Shaping a minibinder against a GntR-type helix-turn-helix protein

Our target is an HTH gntR-type domain-containing protein, possibly just one domain of it, from a family known for binding DNA.

Here is the target: MPIPMGYRRIAEDLRTRIAAGEYQAGTRLPTYRELAEMYSAGVSTIQKAVLLLQAEGVVVGVQGAGLYVAEERPEA

And here is our starting design, a 91-residue minibinder: MRFREVLEKLRRVVRESGPSEPHRDFLESIEEEGEGGSPEELRRVIERKLSKYLNQLKDREFLRILVEFLEVAEEEEEEEEARRRFFFNHQ

A model of the two together, with the target as the first chain:
Amino acid sequence: MPIPMGYRRIAEDLRTRIAAGEYQAGTRLPTYRELAEMYSAGVSTIQKAVLLLQAEGVVVGVQGAGLYVAEERPEA
Amino acid sequence: MRFREVLEKLRRVVRESGPSEPHRDFLESIEEEGEGGSPEELRRVIERKLSKYLNQLKDREFLRILVEFLEVAEEEEEEEEARRRFFFNHQ
């Protein structure tokens, strides 16, 4: 098993990808399993990273549909 | 942050945000299973429950408190392991 990446670093990386436009506002993010494979991390670690992003309003969960990039405009 | 302080903060958010059933249900569930346990045990209970609740918990202040708690509990575990490792390595 690879050395686990901390969920805070995973959240920062995903936040950076979203800010760079890799995932557009209002579009679907990879599943928890896909993110776990992408970051070589356990699903529970991905859940914590997503929890952080949800707390920041960057990502929203849609019951039954998965994770989406929030519709918020990042510019003030 | 002590786990009782975390639970009290979560209770306050539930009270102030209005009766949102998933948030109250989650809080009651972690209180029941983590009762009398250490912060480490409460962390494990929270992590286990998140798989069912993550897309239902939408109150951002509630989520921030959970994140803060999980960070503190994880840091304390790492500090304990570091102290043991240092102690054994330096005799």

The site combines helical target residues, including Y7, R8, Y32 and the stretch from S44 to E56, with a strand and loop running from V60 to G64. The binder faces it with helices 3 and 4 and the loop between them. Every structure and binding effect here is predicted by computation, and none is measured in a laboratory. Each candidate adds mutations to the running best and is compared with it. Mutations always refer to the binder.

1. We begin with M1S/E32K/L63F. M1 and E32 have no lasting contact with the target, while L63, on helix 4, rests against target L51, Q54 and A55. With these mutations, the binder is predicted to grip the target better, and it becomes the running best. F63 keeps the same partners, and its larger ring plausibly covers this mostly nonpolar patch more fully, though three changes share the credit. Elsewhere, binder L66 reaches target L51, binder S51 hydrogen bonds to target Q47, and binder E47 loses its salt bridge to target K48.

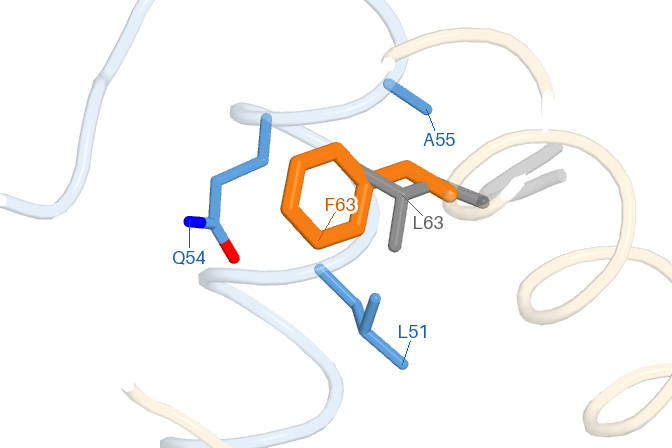
L63F beside target L51, Q54 and A55, with the old side chain gray, the new one orange and target residues blue. Only one of the repeated predictions is pictured each time, with dashes for its possible hydrogen bonds; the description keeps to bonds found in a majority of the models.

2. Next comes K58E/R60E/R64K. K58 grazes target G61, R60 hydrogen bonds to the backbone of target A55 and lies against G57, and R64 brushes A55. The predicted effect on binding is to reduce it greatly, and no reliable pose emerges. Glutamate cannot donate arginine's hydrogen bond, and added negative charge near target E56 may be unwelcome.

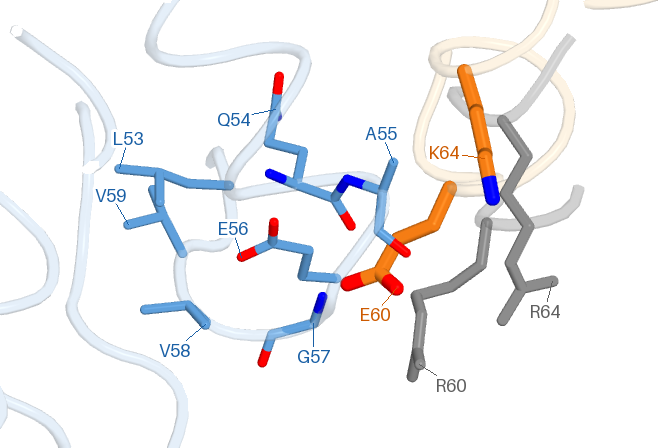
R60E and R64K near target A55, E56 and G57, with the variant laid onto the earlier design's pose.

3. Now take S51G alone, replacing the helix 3 serine that hydrogen bonds to target Q47. With this mutation, the target is expected to find the binder a tighter partner, so we keep it. G51 hardly meets Q47, but binder L54 gains contact with target L51 and Q54, and binder N55 with target Y32. Removing the side chain probably lets the helix settle closer, which seems worth more than the hydrogen bond.

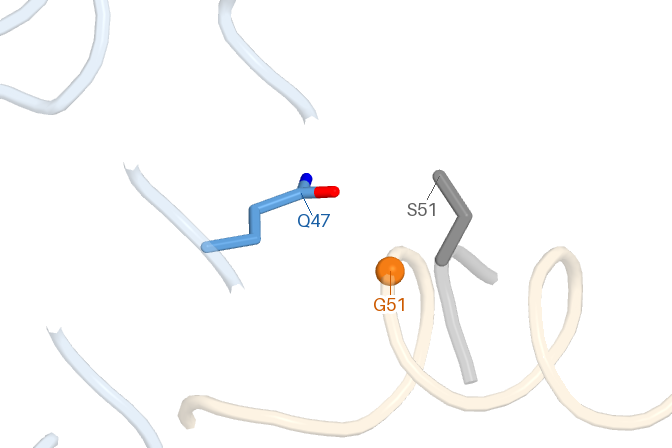
S51G beside target Q47.

4. Consider N55I/L70E/E74Y. N55 hydrogen bonds to target Y32 and touches G61. L70 lies against target Y7, K48 and L51, and E74 hydrogen bonds to Y7 and forms a salt bridge with R8. Together, the mutations give a predicted affinity that is badly compromised. I55 shifts toward target V62 and G66, E70 pairs with K48 but leaves Y7 and L51, and Y74 makes no lasting contact. The new salt bridge apparently cannot repay the lost nonpolar packing and the bonds E74 supplied.

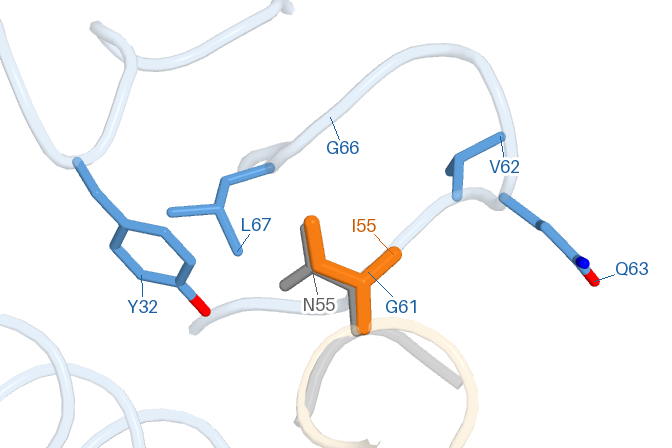
N55I near target Y32, G61, V62 and G66.

5. We turn to E33V/N55D. E33, on helix 2, is away from the interface, and N55 still meets target Y32 and G61. Predicted binding is stronger than that of the running best, and both mutations carry forward. D55 only skims target Q63 and G64, but further along helix 3, binder L50 gains target Q47 and K48, and binder E47 rests against K48. The helix may be better seated, though other contacts disappear and neither mutation is tested alone.

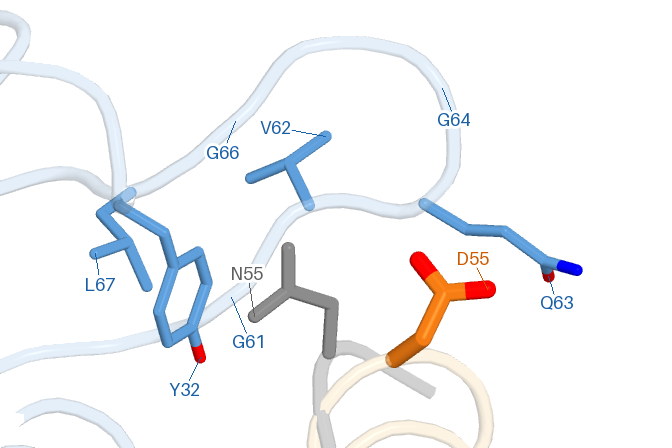
N55D near target Y32, G61, Q63 and G64.

6. Here we have K58R/F63Y/L66R. K58 is at the edge of target G61, F63 covers target L51, Q54 and A55, and L66 also leans on L51. These mutations are predicted to make the binder bind far worse, leaving no trustworthy pose. A likely cause is that a hydroxyl and a charged group arrive around target L51, where burying them would be costly.

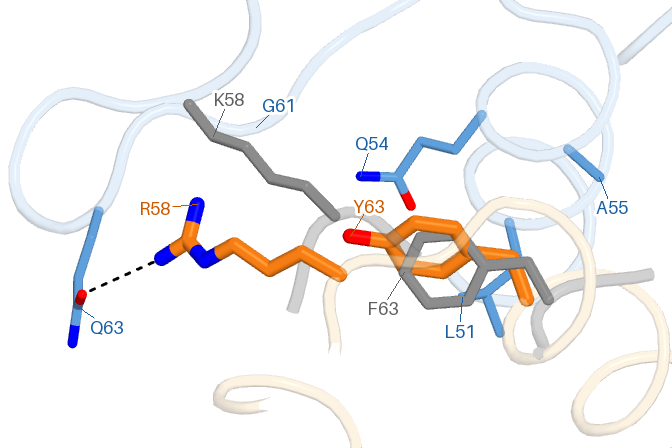
F63Y and K58R with target L51, Q54, A55 and G61.

7. Now I30L/D55S/F63L. I30 has no lasting target contact, D55 skims target Q63 and G64, and F63 sits on the L51 patch. With this set, the modelled binder grips the target much less well. L63 keeps the ring's partners, S55 remains peripheral, and binder L50 loses target Q47. This fits candidate 1 in suggesting that phenylalanine fills the space better than leucine, although I30L could also disturb the binder's fold.

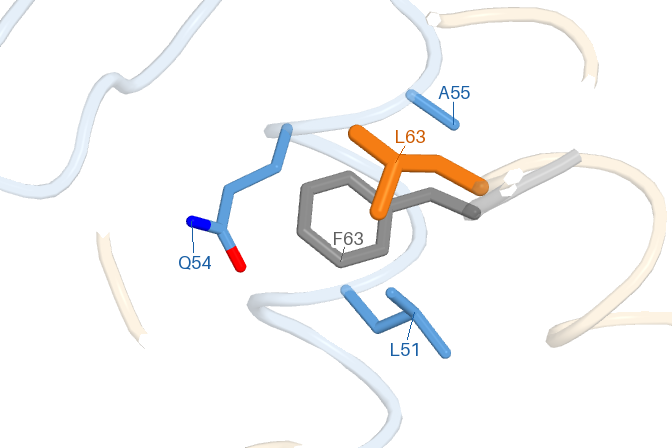
F63L against target L51, Q54 and A55.

8. Take L54M/L66G/E77K. L54 nestles against target Q47, V50 and L51, L66 meets L51, and E77 makes no lasting contact. What this variant does to predicted binding is weaken it sharply. M54 keeps its partners and adds a backbone hydrogen bond to target Q54, but G66 scarcely reaches L51, and binder L50 loses target Q47 and K48. Glycine is the natural suspect, since here it removes a packing side chain and may loosen helix 4.

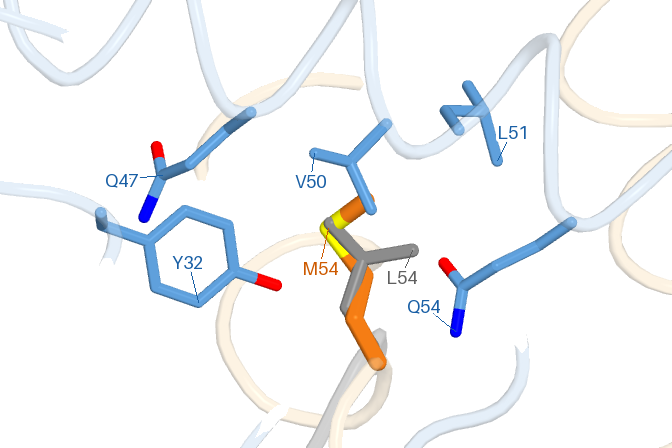
L54M among target Q47, V50, L51 and Q54.

9. Next is D55N/F63K/E77D. D55 lightly touches target Q63 and G64, F63 covers L51, Q54 and A55, and E77 is off the interface. The target is expected to find this version a looser partner. K63 lies across the same patch and even hydrogen bonds to target Q54, while N55 just reaches Y32 and Q63. Lysine's carbon chain probably replaces the ring only in part, and it brings a charge to a nonpolar surface.

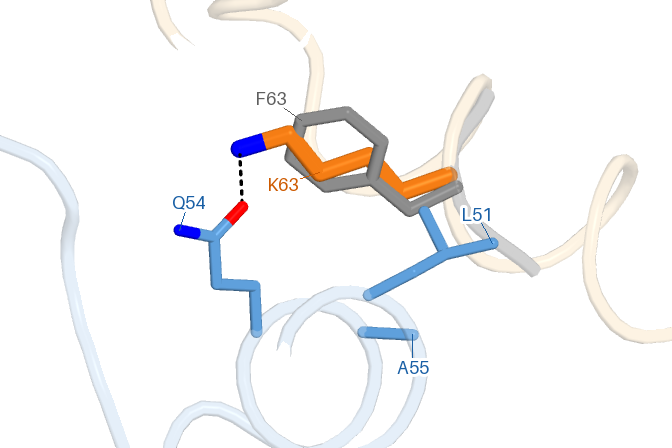
F63K against target L51, Q54 and A55.

10. Now for L50M/E71D/E74D. L50 spans target Q47, K48 and L51, E71 grazes target R8, and E74 bonds to Y7 and R8. Introduced together, they leave the computed affinity much lower. Both aspartates form salt bridges with R8, and D74 keeps the hydrogen bond to Y7. But M50 retains only L51, and binder L54 loses target Q47 and L51. With the polar links intact, poorer packing along helix 3 looks the likelier cause.

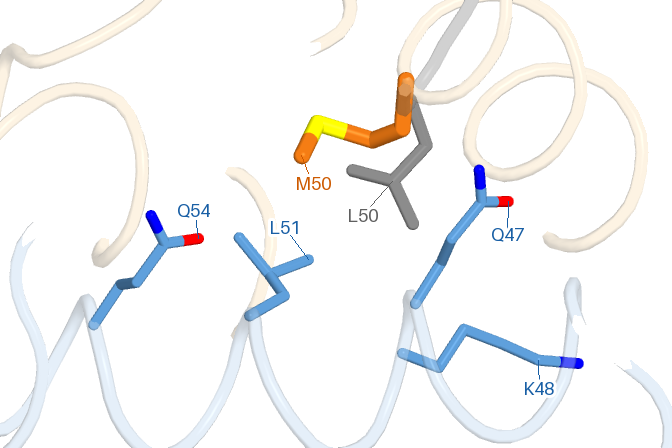
L50M near target Q47, K48 and L51.

11. Consider L50I/F63M/L66F, which changes three residues that all press on target L51. L50 also meets target Q47 and K48, and F63 meets Q54 and A55. Predicted binding falls far below that of the running best. I50 loses K48, while M63 and F66 keep their predecessors' partners. The contacts explain little, but because all three replacements are nonpolar, shape probably matters here as well as greasiness.

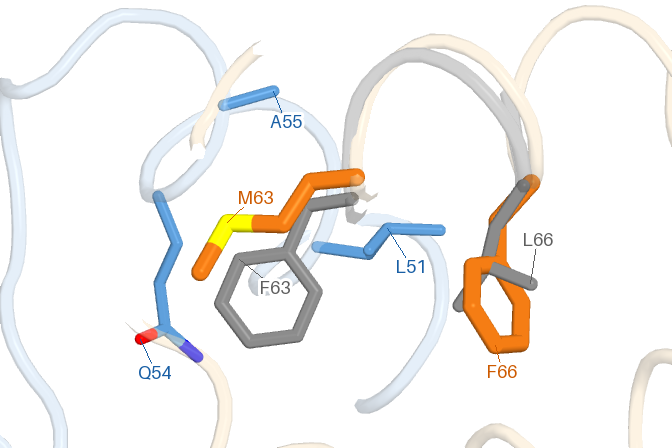
F63M and L66F around target L51, Q54 and A55.

12. We move to E47A/K58N/R64Y. E47 packs and forms a salt bridge with target K48, while K58 and R64 brush target G61 and A55, respectively. The prediction is that this variant binds much more weakly. There are new contacts: A47 makes a backbone hydrogen bond to target Q47, N58 bonds to the backbone of G61, and Y64 lies on L52 and A55. However, the salt bridge goes, binder L50 loses K48, and binder L54 loses Q47 and L51. Those losses along helix 3 may outweigh the gains.

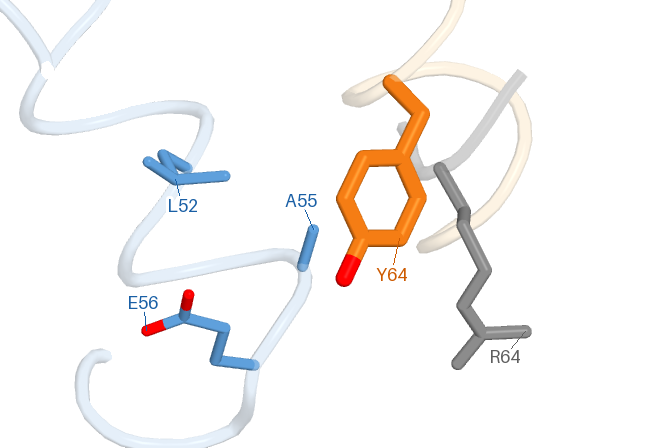
R64Y beside target L52, A55 and E56.

13. Here is L50A/Q56M/L66F. L50 contacts target Q47, K48 and L51, Q56 just reaches target Q63, and L66 rests on L51. With these changes, the predicted grip is far worse, and the binder cannot be placed with confidence. Alanine probably leaves a gap at position 50, while phenylalanine at 66, shared with candidate 11, may crowd the interface.

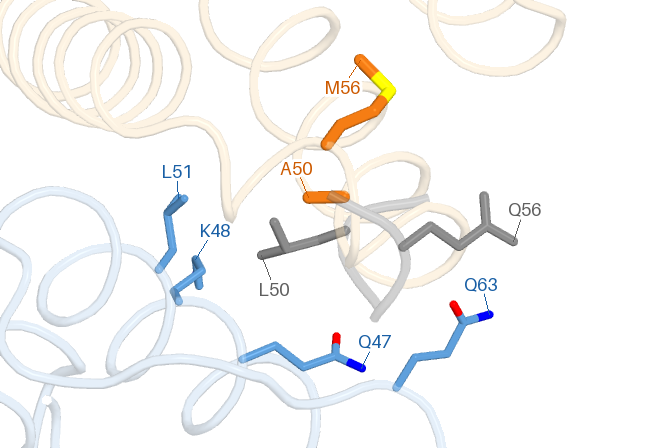
L50A and Q56M near target Q47, K48, L51 and Q63, with the variant laid onto the earlier design's pose.

14. Now the single mutation E47W, at the glutamate paired with target K48. Its computed effect is a large drop in binding, with no dependable pose. This time one position is responsible. Tryptophan removes the complementary charge and adds considerable bulk, and either could matter. Candidate 1 advanced without that salt bridge, so bulk may well be part of the problem.

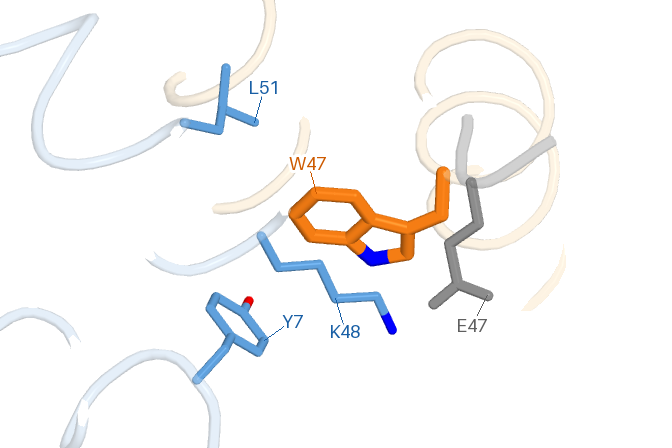
E47W near target Y7, K48 and L51.

15. Next, D55S by itself, where the aspartate skims target Q63 and G64. The target is predicted to find this an essentially unchanged partner, and the running best stays. S55 still grazes Q63, so the negative charge seems dispensable. It also suggests that the loss in candidate 7 comes from F63L, I30L or the combination.

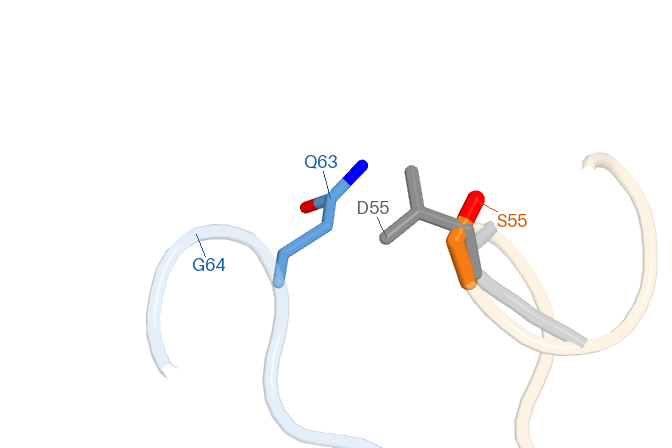
D55S beside target Q63 and G64.

16. Take L54T, replacing the leucine against target Q47, V50 and L51. Introduced into the binder, it gives a predicted affinity that is roughly conserved, and we keep the leucine. T54 trades those partners for target Y32, while binder E47 gains target S44 and binder L50 loses K48. The new contacts may compensate, so position 54 appears more adaptable than its packing would suggest.

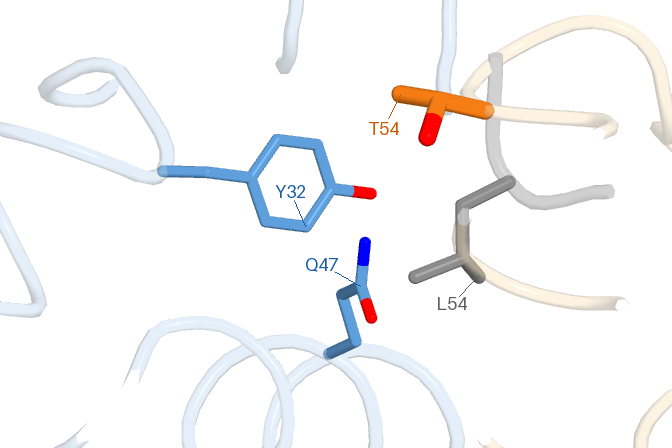
L54T near target Y32 and Q47, with the old binder laid onto the new pose.

17. Now E28R/K58Q/E76A. Neither E28 nor E76 has a lasting target contact, and the loop residue K58 only brushes target G61. Predicted binding is better than that of the running best, so all three carry forward. Q58 hydrogen bonds to the backbone of G61, a suitable job for an amide. That may help, but N58 makes such a bond in candidate 12 without rescuing it, and the distant mutations could contribute through charge or helix stability.

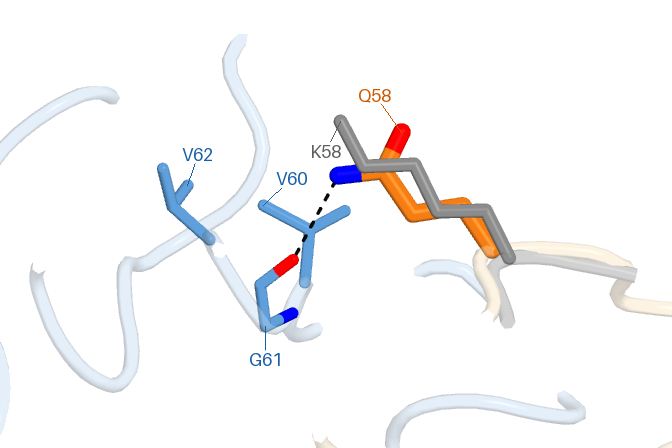
K58Q beside target V60, G61 and V62.

18. Consider R24L/F26V/F86G, on helices 2 and 4, where none of the original residues has a lasting target contact. These mutations make the binder bind worse in the prediction. The replacements also stay clear of the target, and binder D55 moves from target Q63 to hydrogen bond with Y32. The contacts do not explain the decline; perhaps losing two phenylalanines weakens the binder's own structure.

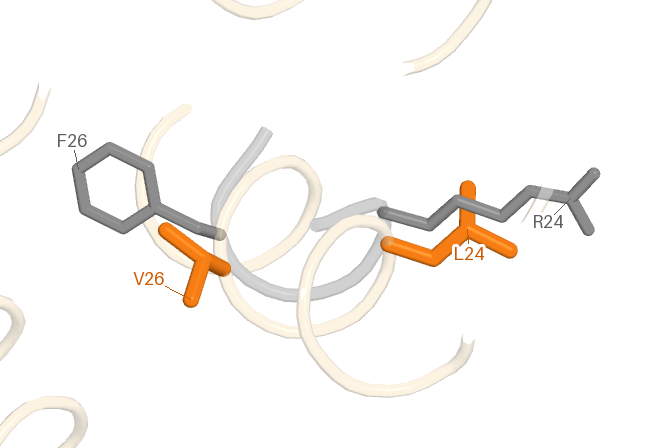
R24L and F26V, with no target residue close enough to be drawn.

19. We come to D55K/R60K/V67M. D55 rests on target Q63, R60 hydrogen bonds to the backbone of target E56 and touches G57, and V67 meets target L51 and L52. With these mutations, the binder is predicted to grip the target far worse. K55 moves to target Y32, K60 lies against A55 without the backbone bond, and M67 adds Y7. Losing arginine's hold is a plausible cause, as in candidate 2, though methionine may also crowd the space that valine fits.

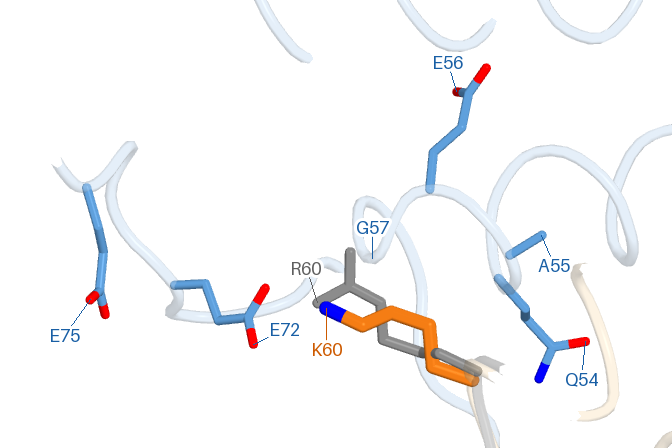
R60K near target A55, E56 and G57.

The overall best is candidate 17, carrying M1S/E28R/E32K/E33V/S51G/N55D/K58Q/L63F/E76A. It is predicted to bind far better than the starting design, with a confidently modelled interface.

Its sequence is: SRFREVLEKLRRVVRESGPSEPHRDFLRSIEKVGEGGSPEELRRVIERKLGKYLDQLQDREFFRILVEFLEVAEEAEEEEEARRRFFFNHQ

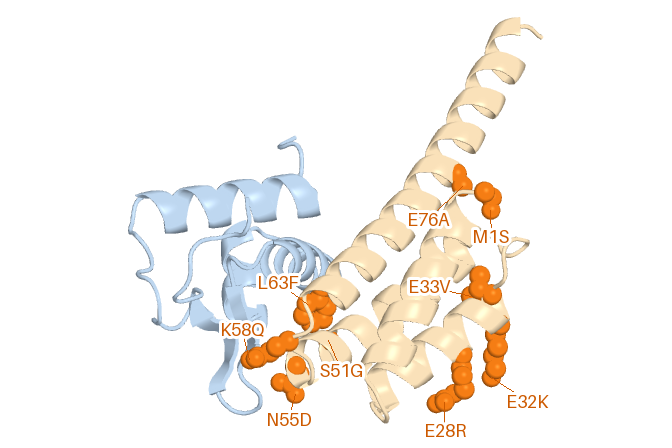
The whole final complex, with the target pale blue, the binder pale orange and side chains that differ from the start as orange spheres.

So what does this target want? The predictions favor a closely fitted nonpolar surface around target L51, built from binder L50, F63, L66 and V67, with L70 alongside on target K48. They favor phenylalanine at binder position 63 and glycine at 51, the latter supported by a single mutation. Binder position 54 accepts leucine or threonine, and 55 accepts aspartate or serine.

Around that center, the predictions favor polar partners: binder E47 for target K48, E74 for target Y7 and R8, Q58 for the backbone of target G61, and R60 and R64 for the backbone at target E56 and A55. They disfavor tryptophan at binder position 47 and, with less certainty because the mutations come in groups, charges around target L51, reshaping binder L50 or L66, replacing R60, and stripping large nonpolar residues from the rest of the binder. In these models, an extra hydrogen bond or salt bridge seldom makes up for poorer packing.